The target is a DUF488 domain-containing protein from Candidatus Marsarchaeota group 2.

Target sequence: MGELRQNVFFNTYYYGRSILEFVQILVSHGVKTLVDTRSKPTSRRYEFDGQNLARSLAEHYIVYIGAPQLGCPVTLRLRAWRRGDYKELWDWYTKNVLAGPLWDFIKELASYPKPVAFMCVERDPALCHRHLIADALKRVGYKVIDI

Starting minibinder sequence: QDNITGPKTLNFTVEDDGETYEVEIFIKTAELVTVTITDEDGNSLTLEEKEYDPDPQSDLVQAMMVIDKILEKALGDDSSLIDKIFDKALEKLQ

Predicted complex (target, then binder):
Amino acid sequence: MGELRQNVFFNTYYYGRSILEFVQILVSHGVKTLVDTRSKPTSRRYEFDGQNLARSLAEHYIVYIGAPQLGCPVTLRLRAWRRGDYKELWDWYTKNVLAGPLWDFIKELASYPKPVAFMCVERDPALCHRHLIADALKRVGYKVIDI
Amino acid sequence: QDNITGPKTLNFTVEDDGETYEVEIFIKTAELVTVTITDEDGNSLTLEEKEYDPDPQSDLVQAMMVIDKILEKALGDDSSLIDKIFDKALEKLQ
Repeated sequence: MGELRQNVFFNTYYYGRSILEFVQILVSHGVKTLVDTRSKPTSRRYEFDGQNLARSLAEHYIVYIGAPQLGCPVTLRLRAWRRGDYKELWDWYTKNVLAGPLWDFIKELASYPKPVAFMCVERDPALCHRHLIADALKRVGYKVIDI
Repeated sequence: QDNITGPKTLNFTVEDDGETYEVEIFIKTAELVTVTITDEDGNSLTLEEKEYDPDPQSDLVQAMMVIDKILEKALGDDSSLIDKIFDKALEKLQ
């Protein structure tokens, strides 16, 4: 029964990491699938644009999945950042992502290699929607490890 | 897309506390931005900032962070006016 359940997810970020650092962290934790939770998979660092990231991960046998439905609108993120007040953004995320889309996506993950890591940009999980993903998963019995 | 491939100029007005302000934002690059704010009497203030951070998700995000830095320096105590200018600039860059 234990080998039929994957109870562990990882959460990660790329801010301040080189592509080599980022990939090594995933490899060292045995991650097999990376979920990109950015609403748009773009970066000013070309290595972290979704297509480029997917190619780098594939070289290390890590599957890349873009999941923009798990992301935050840029307007809400920048307002929260400027004001230092994330309540509006987290309320929106709870209503629009945690209520349905997350769980539809978790079902989709059943067919992908494990363990799975969720990724966003920010180093501090408290400043990123990934902490809400982690909290939701923990409430239904998953372990979530920040890496 | 959220990439800034060449210089952009934003021109708009905001109203705050019964006064209208004219705002010009010149985005030479995502890292190099000039903001000019002109009040109803024609008094204007121009500030330029250069700041590089490679980690922001997009040129739009980087430019908005530079704009915020300028607005905080120019208008410090006037959070209502800063919010209005910031929100309008973001609307126009999208």

All structures and binding outcomes here are computed predictions, not measurements.

## Candidate 1

With asparagine in place of Asp59 in the binder's first helix and proline in place of Asp87 in its second, predicted binding is severely impaired. The aspartates form salt bridges with target Arg44 and Arg83, respectively. The variant has no reliable pose, so lost charge and proline's tendency to break helices are only possible causes.

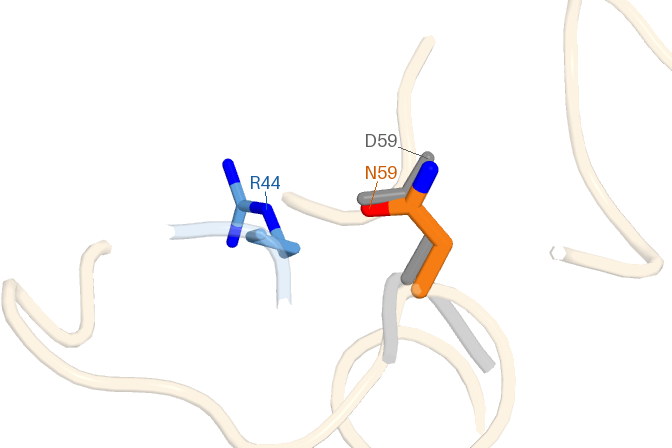
Asparagine in place of Asp59 near target Arg44, with the old side chain gray, the new one orange and the target blue. Only one of the repeated predictions is pictured each time, with dashes for its possible hydrogen bonds; a bond that most other predictions lack is treated as absent in the text.

## Candidate 2

Carrying glutamine in place of Ser79 in its second helix, the binder probably binds much like the running best. The longer side chain hydrogen-bonds to target Arg82, where serine makes no lasting contact, but the starting design stays.

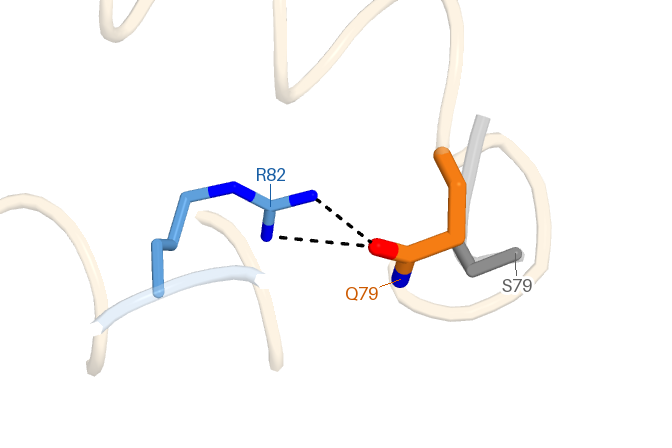
Glutamine in place of Ser79, with target Arg82.

## Candidate 3

Modelling valine in place of Gln57, in the loop before the binder's first helix, suggests far poorer binding. Glutamine rests against target Arg38 and hydrogen-bonds to Lys40, Thr42, Ser43 and Arg77. Valine has only a backbone bond to target Arg44 and packing against Val121. A short, nonpolar side chain seems unable to sustain this polar network.

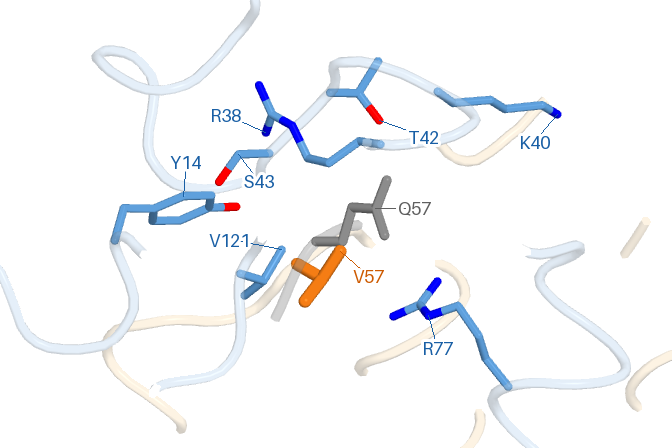
Valine in place of Gln57, with target residues including Arg38, Lys40, Thr42, Ser43, Arg77 and Val121.

## Candidate 4

With aspartate in place of the binder's loop residue Ser58 and isoleucine in place of first-helix Met65, predicted recognition is about unchanged. Asp58 hydrogen-bonds to target Thr42, which serine only grazes, and Ile65 packs against target Trp81 as methionine does. Binder Asp53 loses its bond to target Tyr15, perhaps offsetting the gain. Neither edit is kept.

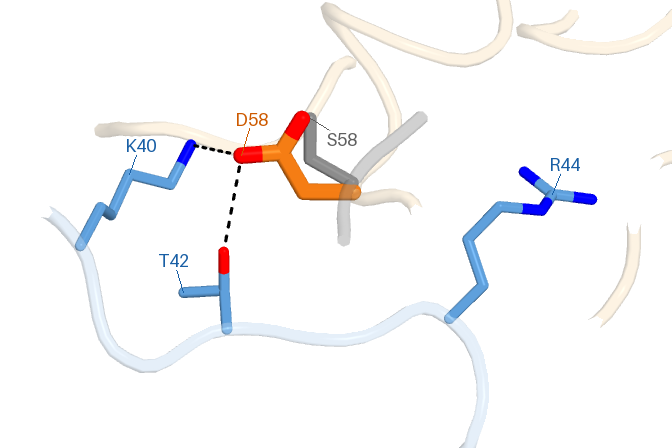
Aspartate in place of Ser58, with target Lys40, Thr42 and Arg44.

## Candidate 5

Given aspartate in place of Tyr52 in its loop, the binder is expected to bind more strongly. Tyrosine only brushes target Arg44, whereas aspartate forms a salt bridge with it, and binder Gln62 gains a hydrogen bond to it too. Negative charge appears to suit this spot, and this becomes the running best.

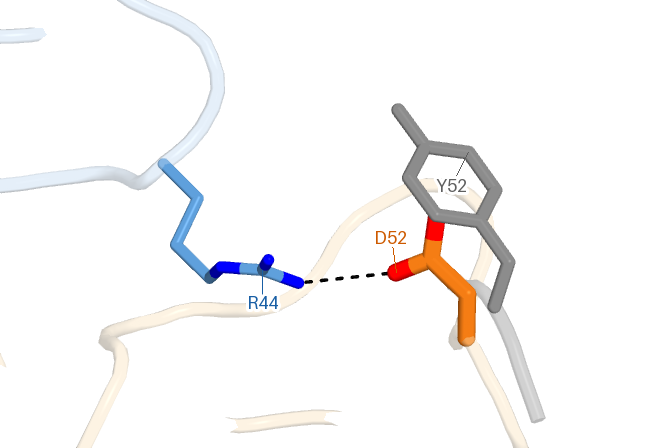
Aspartate in place of Tyr52, with target Arg44.

## Candidate 6

With arginine in place of the binder's loop residue Gln57 and isoleucine in place of first-helix Leu60, the complex shows greatly impaired predicted binding. Arg57 sets a positive charge beside target Arg77, replacing a hydrogen bond, while Ile60 loses leucine's contact with target Val74. The binder's Asp52 salt bridge also goes. Repulsion is plausible, though the edits' effects cannot be separated.

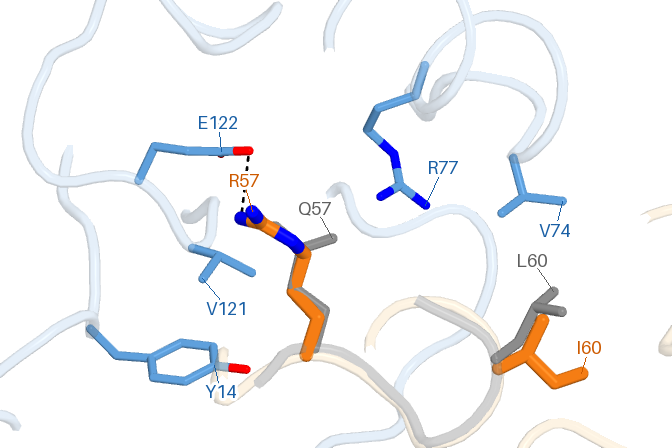
Arginine in place of Gln57 and isoleucine in place of Leu60, with target residues including Val74, Arg77 and Val121.

## Candidate 7

Carrying tyrosine in place of Leu90 in its second helix, the binder is probably far weaker than the running best. Tyrosine retains leucine's contacts with target Thr75 and Leu78 and adds Val74. However, binder Leu60, Gln62 and Glu72 each lose an interaction, suggesting that the bulky ring shifts the first helix's fit.

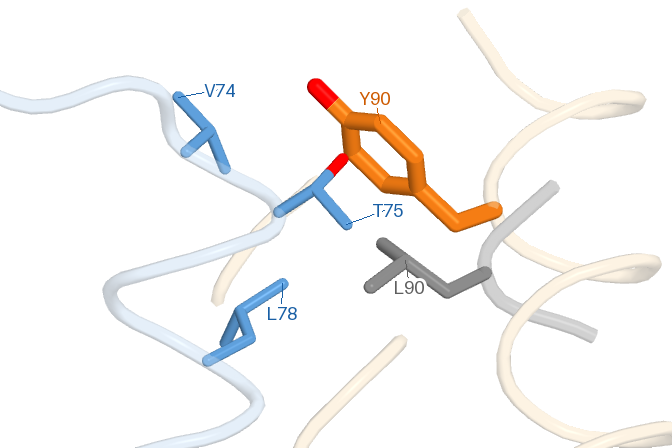
Tyrosine in place of Leu90, with target Val74, Thr75 and Leu78.

## Candidate 8

Modelling proline in place of Asp53 and glutamate in place of Asp55, both in the binder's loop, suggests much poorer binding. Proline cannot make aspartate's hydrogen bond to target Tyr15, while glutamate preserves contacts with target Tyr15, Gly16 and Arg45. Binder Asp52 and Gln57 also lose interactions, so the pair may distort the loop.

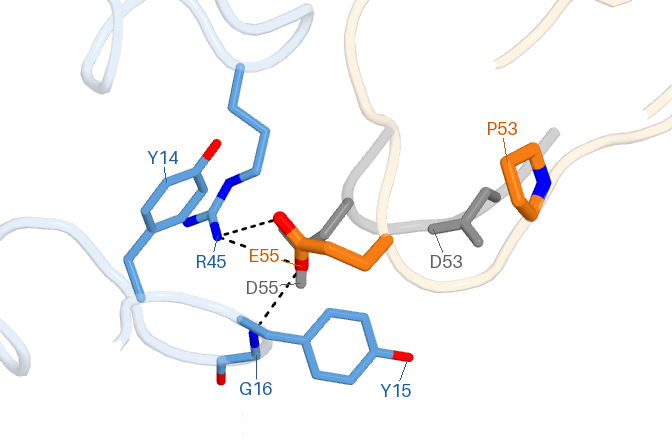
Proline in place of Asp53 and glutamate in place of Asp55, with target Tyr14, Tyr15, Gly16 and Arg45.

## Candidate 9

With tryptophan in place of Asp59 in the binder's first helix and threonine in place of Leu90 in its second, predicted recognition is far poorer. The salt bridge from position 59 to target Arg44 disappears, and binder Asp52 and Gln62 also release that arginine. The smaller Thr90 touches target Thr75 but no longer Leu78. Either loss could matter.

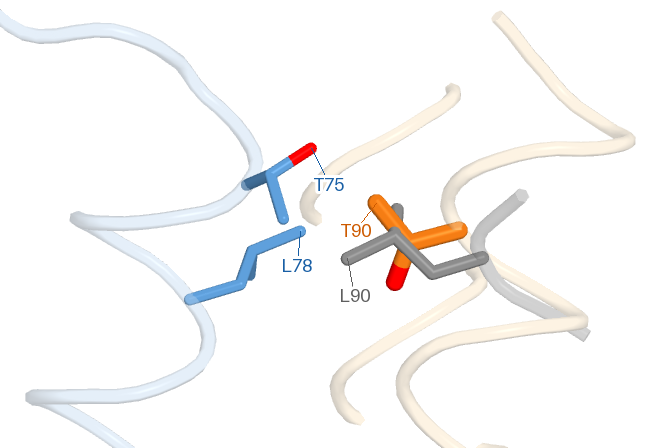
Threonine in place of Leu90, with target Thr75 and Leu78.

## Candidate 10

Given tryptophan in place of Glu31 in another loop and tyrosine in place of second-helix Leu90, the binder is expected to bind far less strongly. The edits remove an acid paired with target Arg44 and enlarge the side chain facing Thr75 and Leu78. No dependable pose emerges. Since Tyr90 fares badly alone, this says little about position 31.

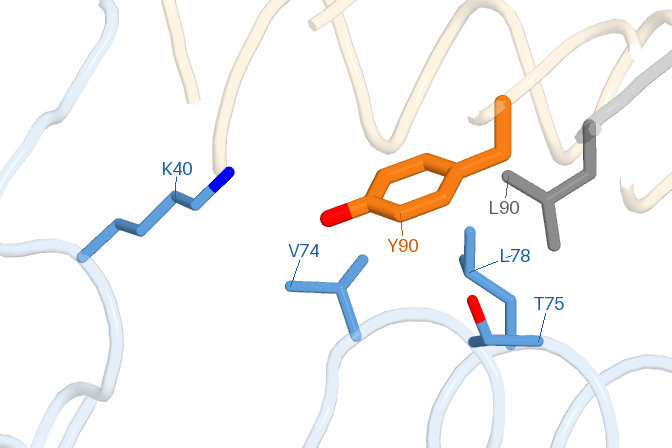
Tyrosine in place of Leu90, with target Lys40, Val74, Thr75 and Leu78.

## Candidate 11

With alanine in place of the binder's loop residue Pro56 and glutamine in place of second-helix Ser79, predicted binding improves. Proline packs against target Arg44, whereas alanine forms a backbone hydrogen bond with it, as binder Asp53 now does too. Gln79 again bonds to target Arg82. Its earlier neutral result points toward a more adaptable loop as the cause, although the background differed. Both edits enter the running best.

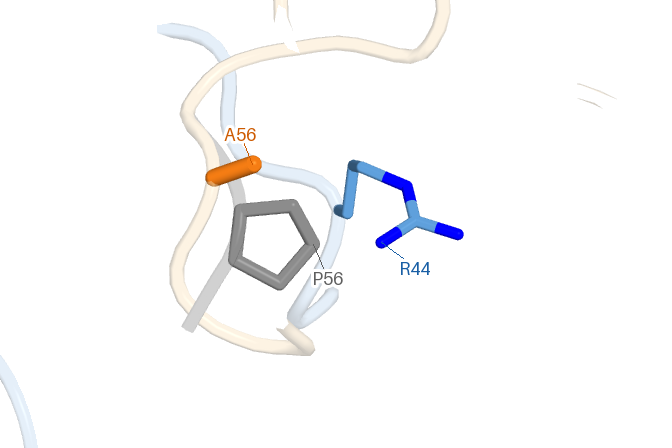
Alanine in place of Pro56, with target Arg44.

## Candidate 12

Carrying methionine in place of Leu60 in its first helix, the binder is probably about equal to the running best. Flexible methionine packs against target Val74, which leucine now only skims. This seems to add little, and Leu60 stays.

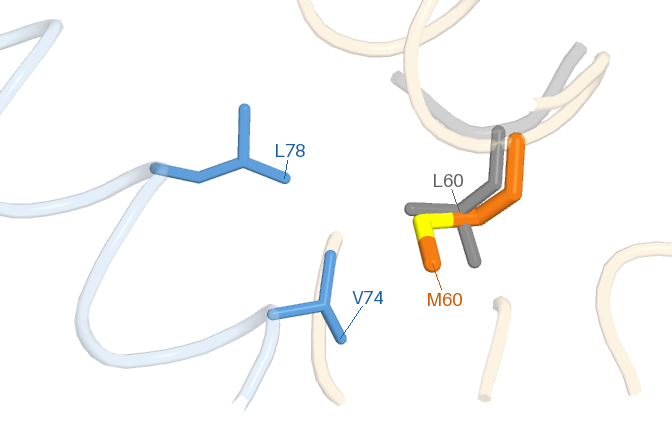
Methionine in place of Leu60, with target Val74 and Leu78.

## Candidate 13

Modelling asparagine in place of Asp2 near the binder's N-terminus and isoleucine in place of second-helix Leu90 suggests essentially unchanged binding. Neutral Asn2 gives up a salt bridge to target Lys40, apparently a dispensable one. Isoleucine, the same size as leucine, still packs against target Thr75 and Leu78. Neither edit is kept.

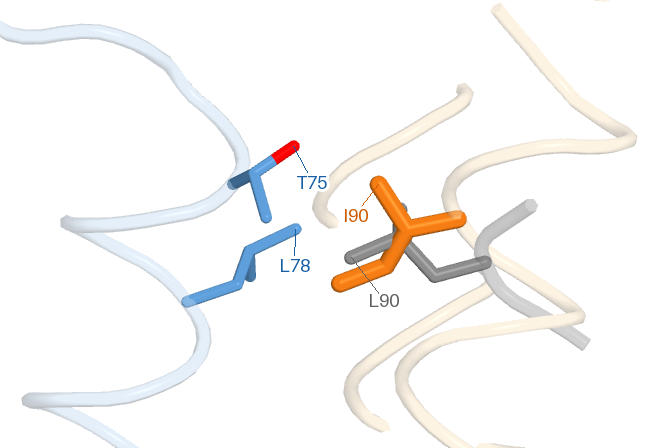
Isoleucine in place of Leu90, with target Thr75 and Leu78.

## Candidate 14

With lysine in place of Asp52 in the binder's loop, predicted recognition is poorer. The salt bridge to target Arg44 is lost, lysine finds no stable partner, and binder Ala56 loses its backbone bond. Like the comparison with tyrosine, this suggests that an acid suits position 52.

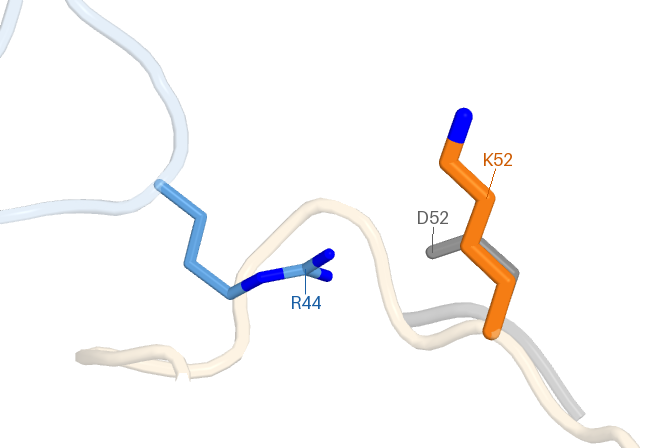
Lysine in place of Asp52, with target Arg44.

## Candidate 15

Given glutamine in place of Ala56 in its loop and glutamate in place of second-helix Asp83, the binder is expected to bind more strongly. Gln56 keeps the backbone bond to target Arg44 and adds packing against it, and binder Asp55 gains a backbone bond to target Tyr14. Glu83 pairs only with target Arg83, where aspartate also reaches Arg82. A snugger loop may explain the gain, but neither edit is tested alone. Both join the running best.

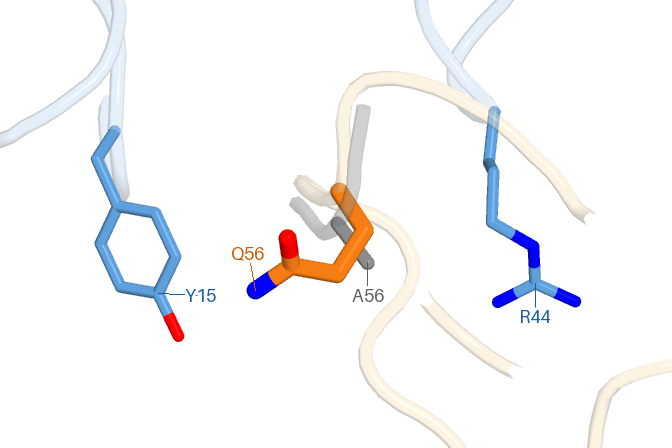
Glutamine in place of Ala56, with target Tyr15 and Arg44.

## Candidate 16

With phenylalanine in place of the binder's loop residue Asp53 and threonine in place of first-helix Asp68, predicted binding is greatly impaired. Phe53 loses contact with target Tyr15. Thr68 still packs against target Trp81 and Arg82 but cannot form aspartate's salt bridge to Arg82, and binder Glu72 loses its bridge there too. Either missing acid could be responsible.

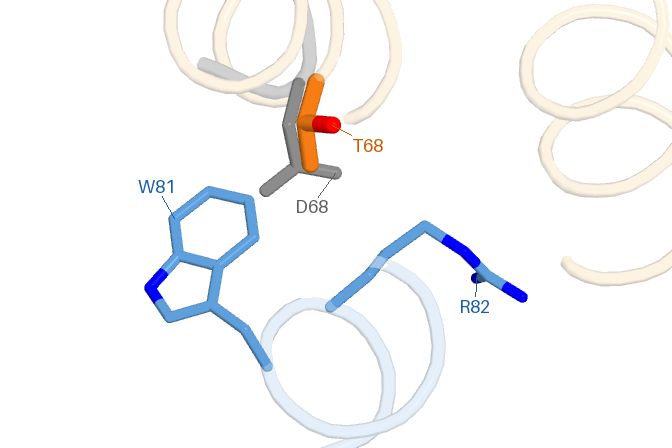
Threonine in place of Asp68, with target Trp81 and Arg82.

## Candidate 17

Carrying tyrosine in place of first-helix Leu60 and tyrosine in place of second-helix Phe86, the binder is probably weaker than the running best. Tyr60 makes no lasting contact, where leucine lightly touches the target. Tyr86 hydrogen-bonds to the backbone of target Leu78 but loses phenylalanine's packing against Leu78 and Trp81, possibly a poor trade on this hydrophobic patch.

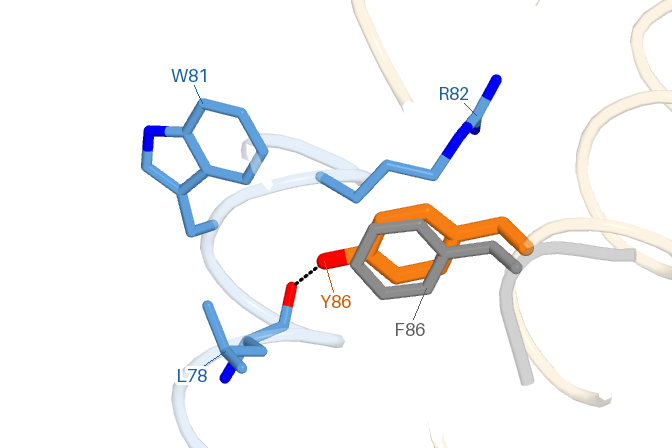
Tyrosine in place of Phe86, with target Leu78, Trp81 and Arg82.

## The resulting design

Candidate 15 is the overall best, carrying Asp52, Gln56, Gln79 and Glu83. It has a confidently modelled interface and is predicted to bind far better than the starting design.

Final sequence: QDNITGPKTLNFTVEDDGETYEVEIFIKTAELVTVTITDEDGNSLTLEEKEDDPDQQSDLVQAMMVIDKILEKALGDDQSLIEKIFDKALEKLQ

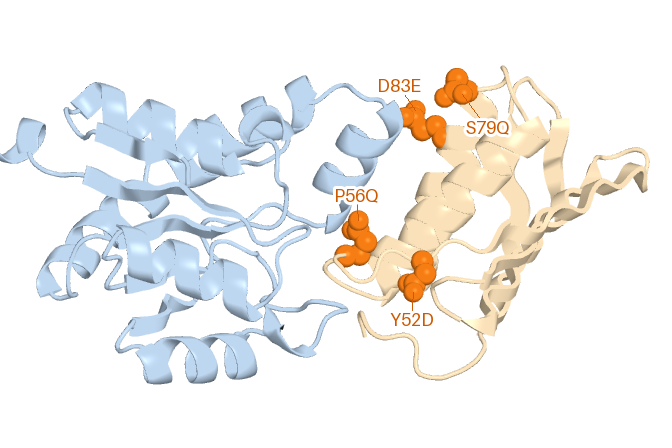
The final complex, with the target pale blue, the binder pale orange and side chains that differ from the start as orange spheres.

## What the target wants

The predictions favor an acidic, polar binder surface against the target's loops. Binder Glu31, Asp52, Asp59 and Gln62 surround target Arg44, while Asp53 and Asp55 engage Tyr15 and Arg45. Glutamine suits binder position 57, and at position 56 it offers both packing and a backbone bond.

Against the target's helical patch, the predictions favor hydrophobic side chains bordered by acids. Binder Met64, Met65 and Phe86 cover target Leu78 and Trp81, and position 90 suits leucine or isoleucine. Binder Asp68, Glu72, Glu83 and Asp87 pair with target Arg79, Arg82 and Arg83.

The clearest edits to avoid in the binder are lysine at 52, valine at 57 and tyrosine at 90. Paired edits also caution against arginine at 57, tyrosine at 86, and removing the acids at 53, 59 or 68. An added contact alone does not ensure better predicted binding, particularly when neighboring interactions are lost.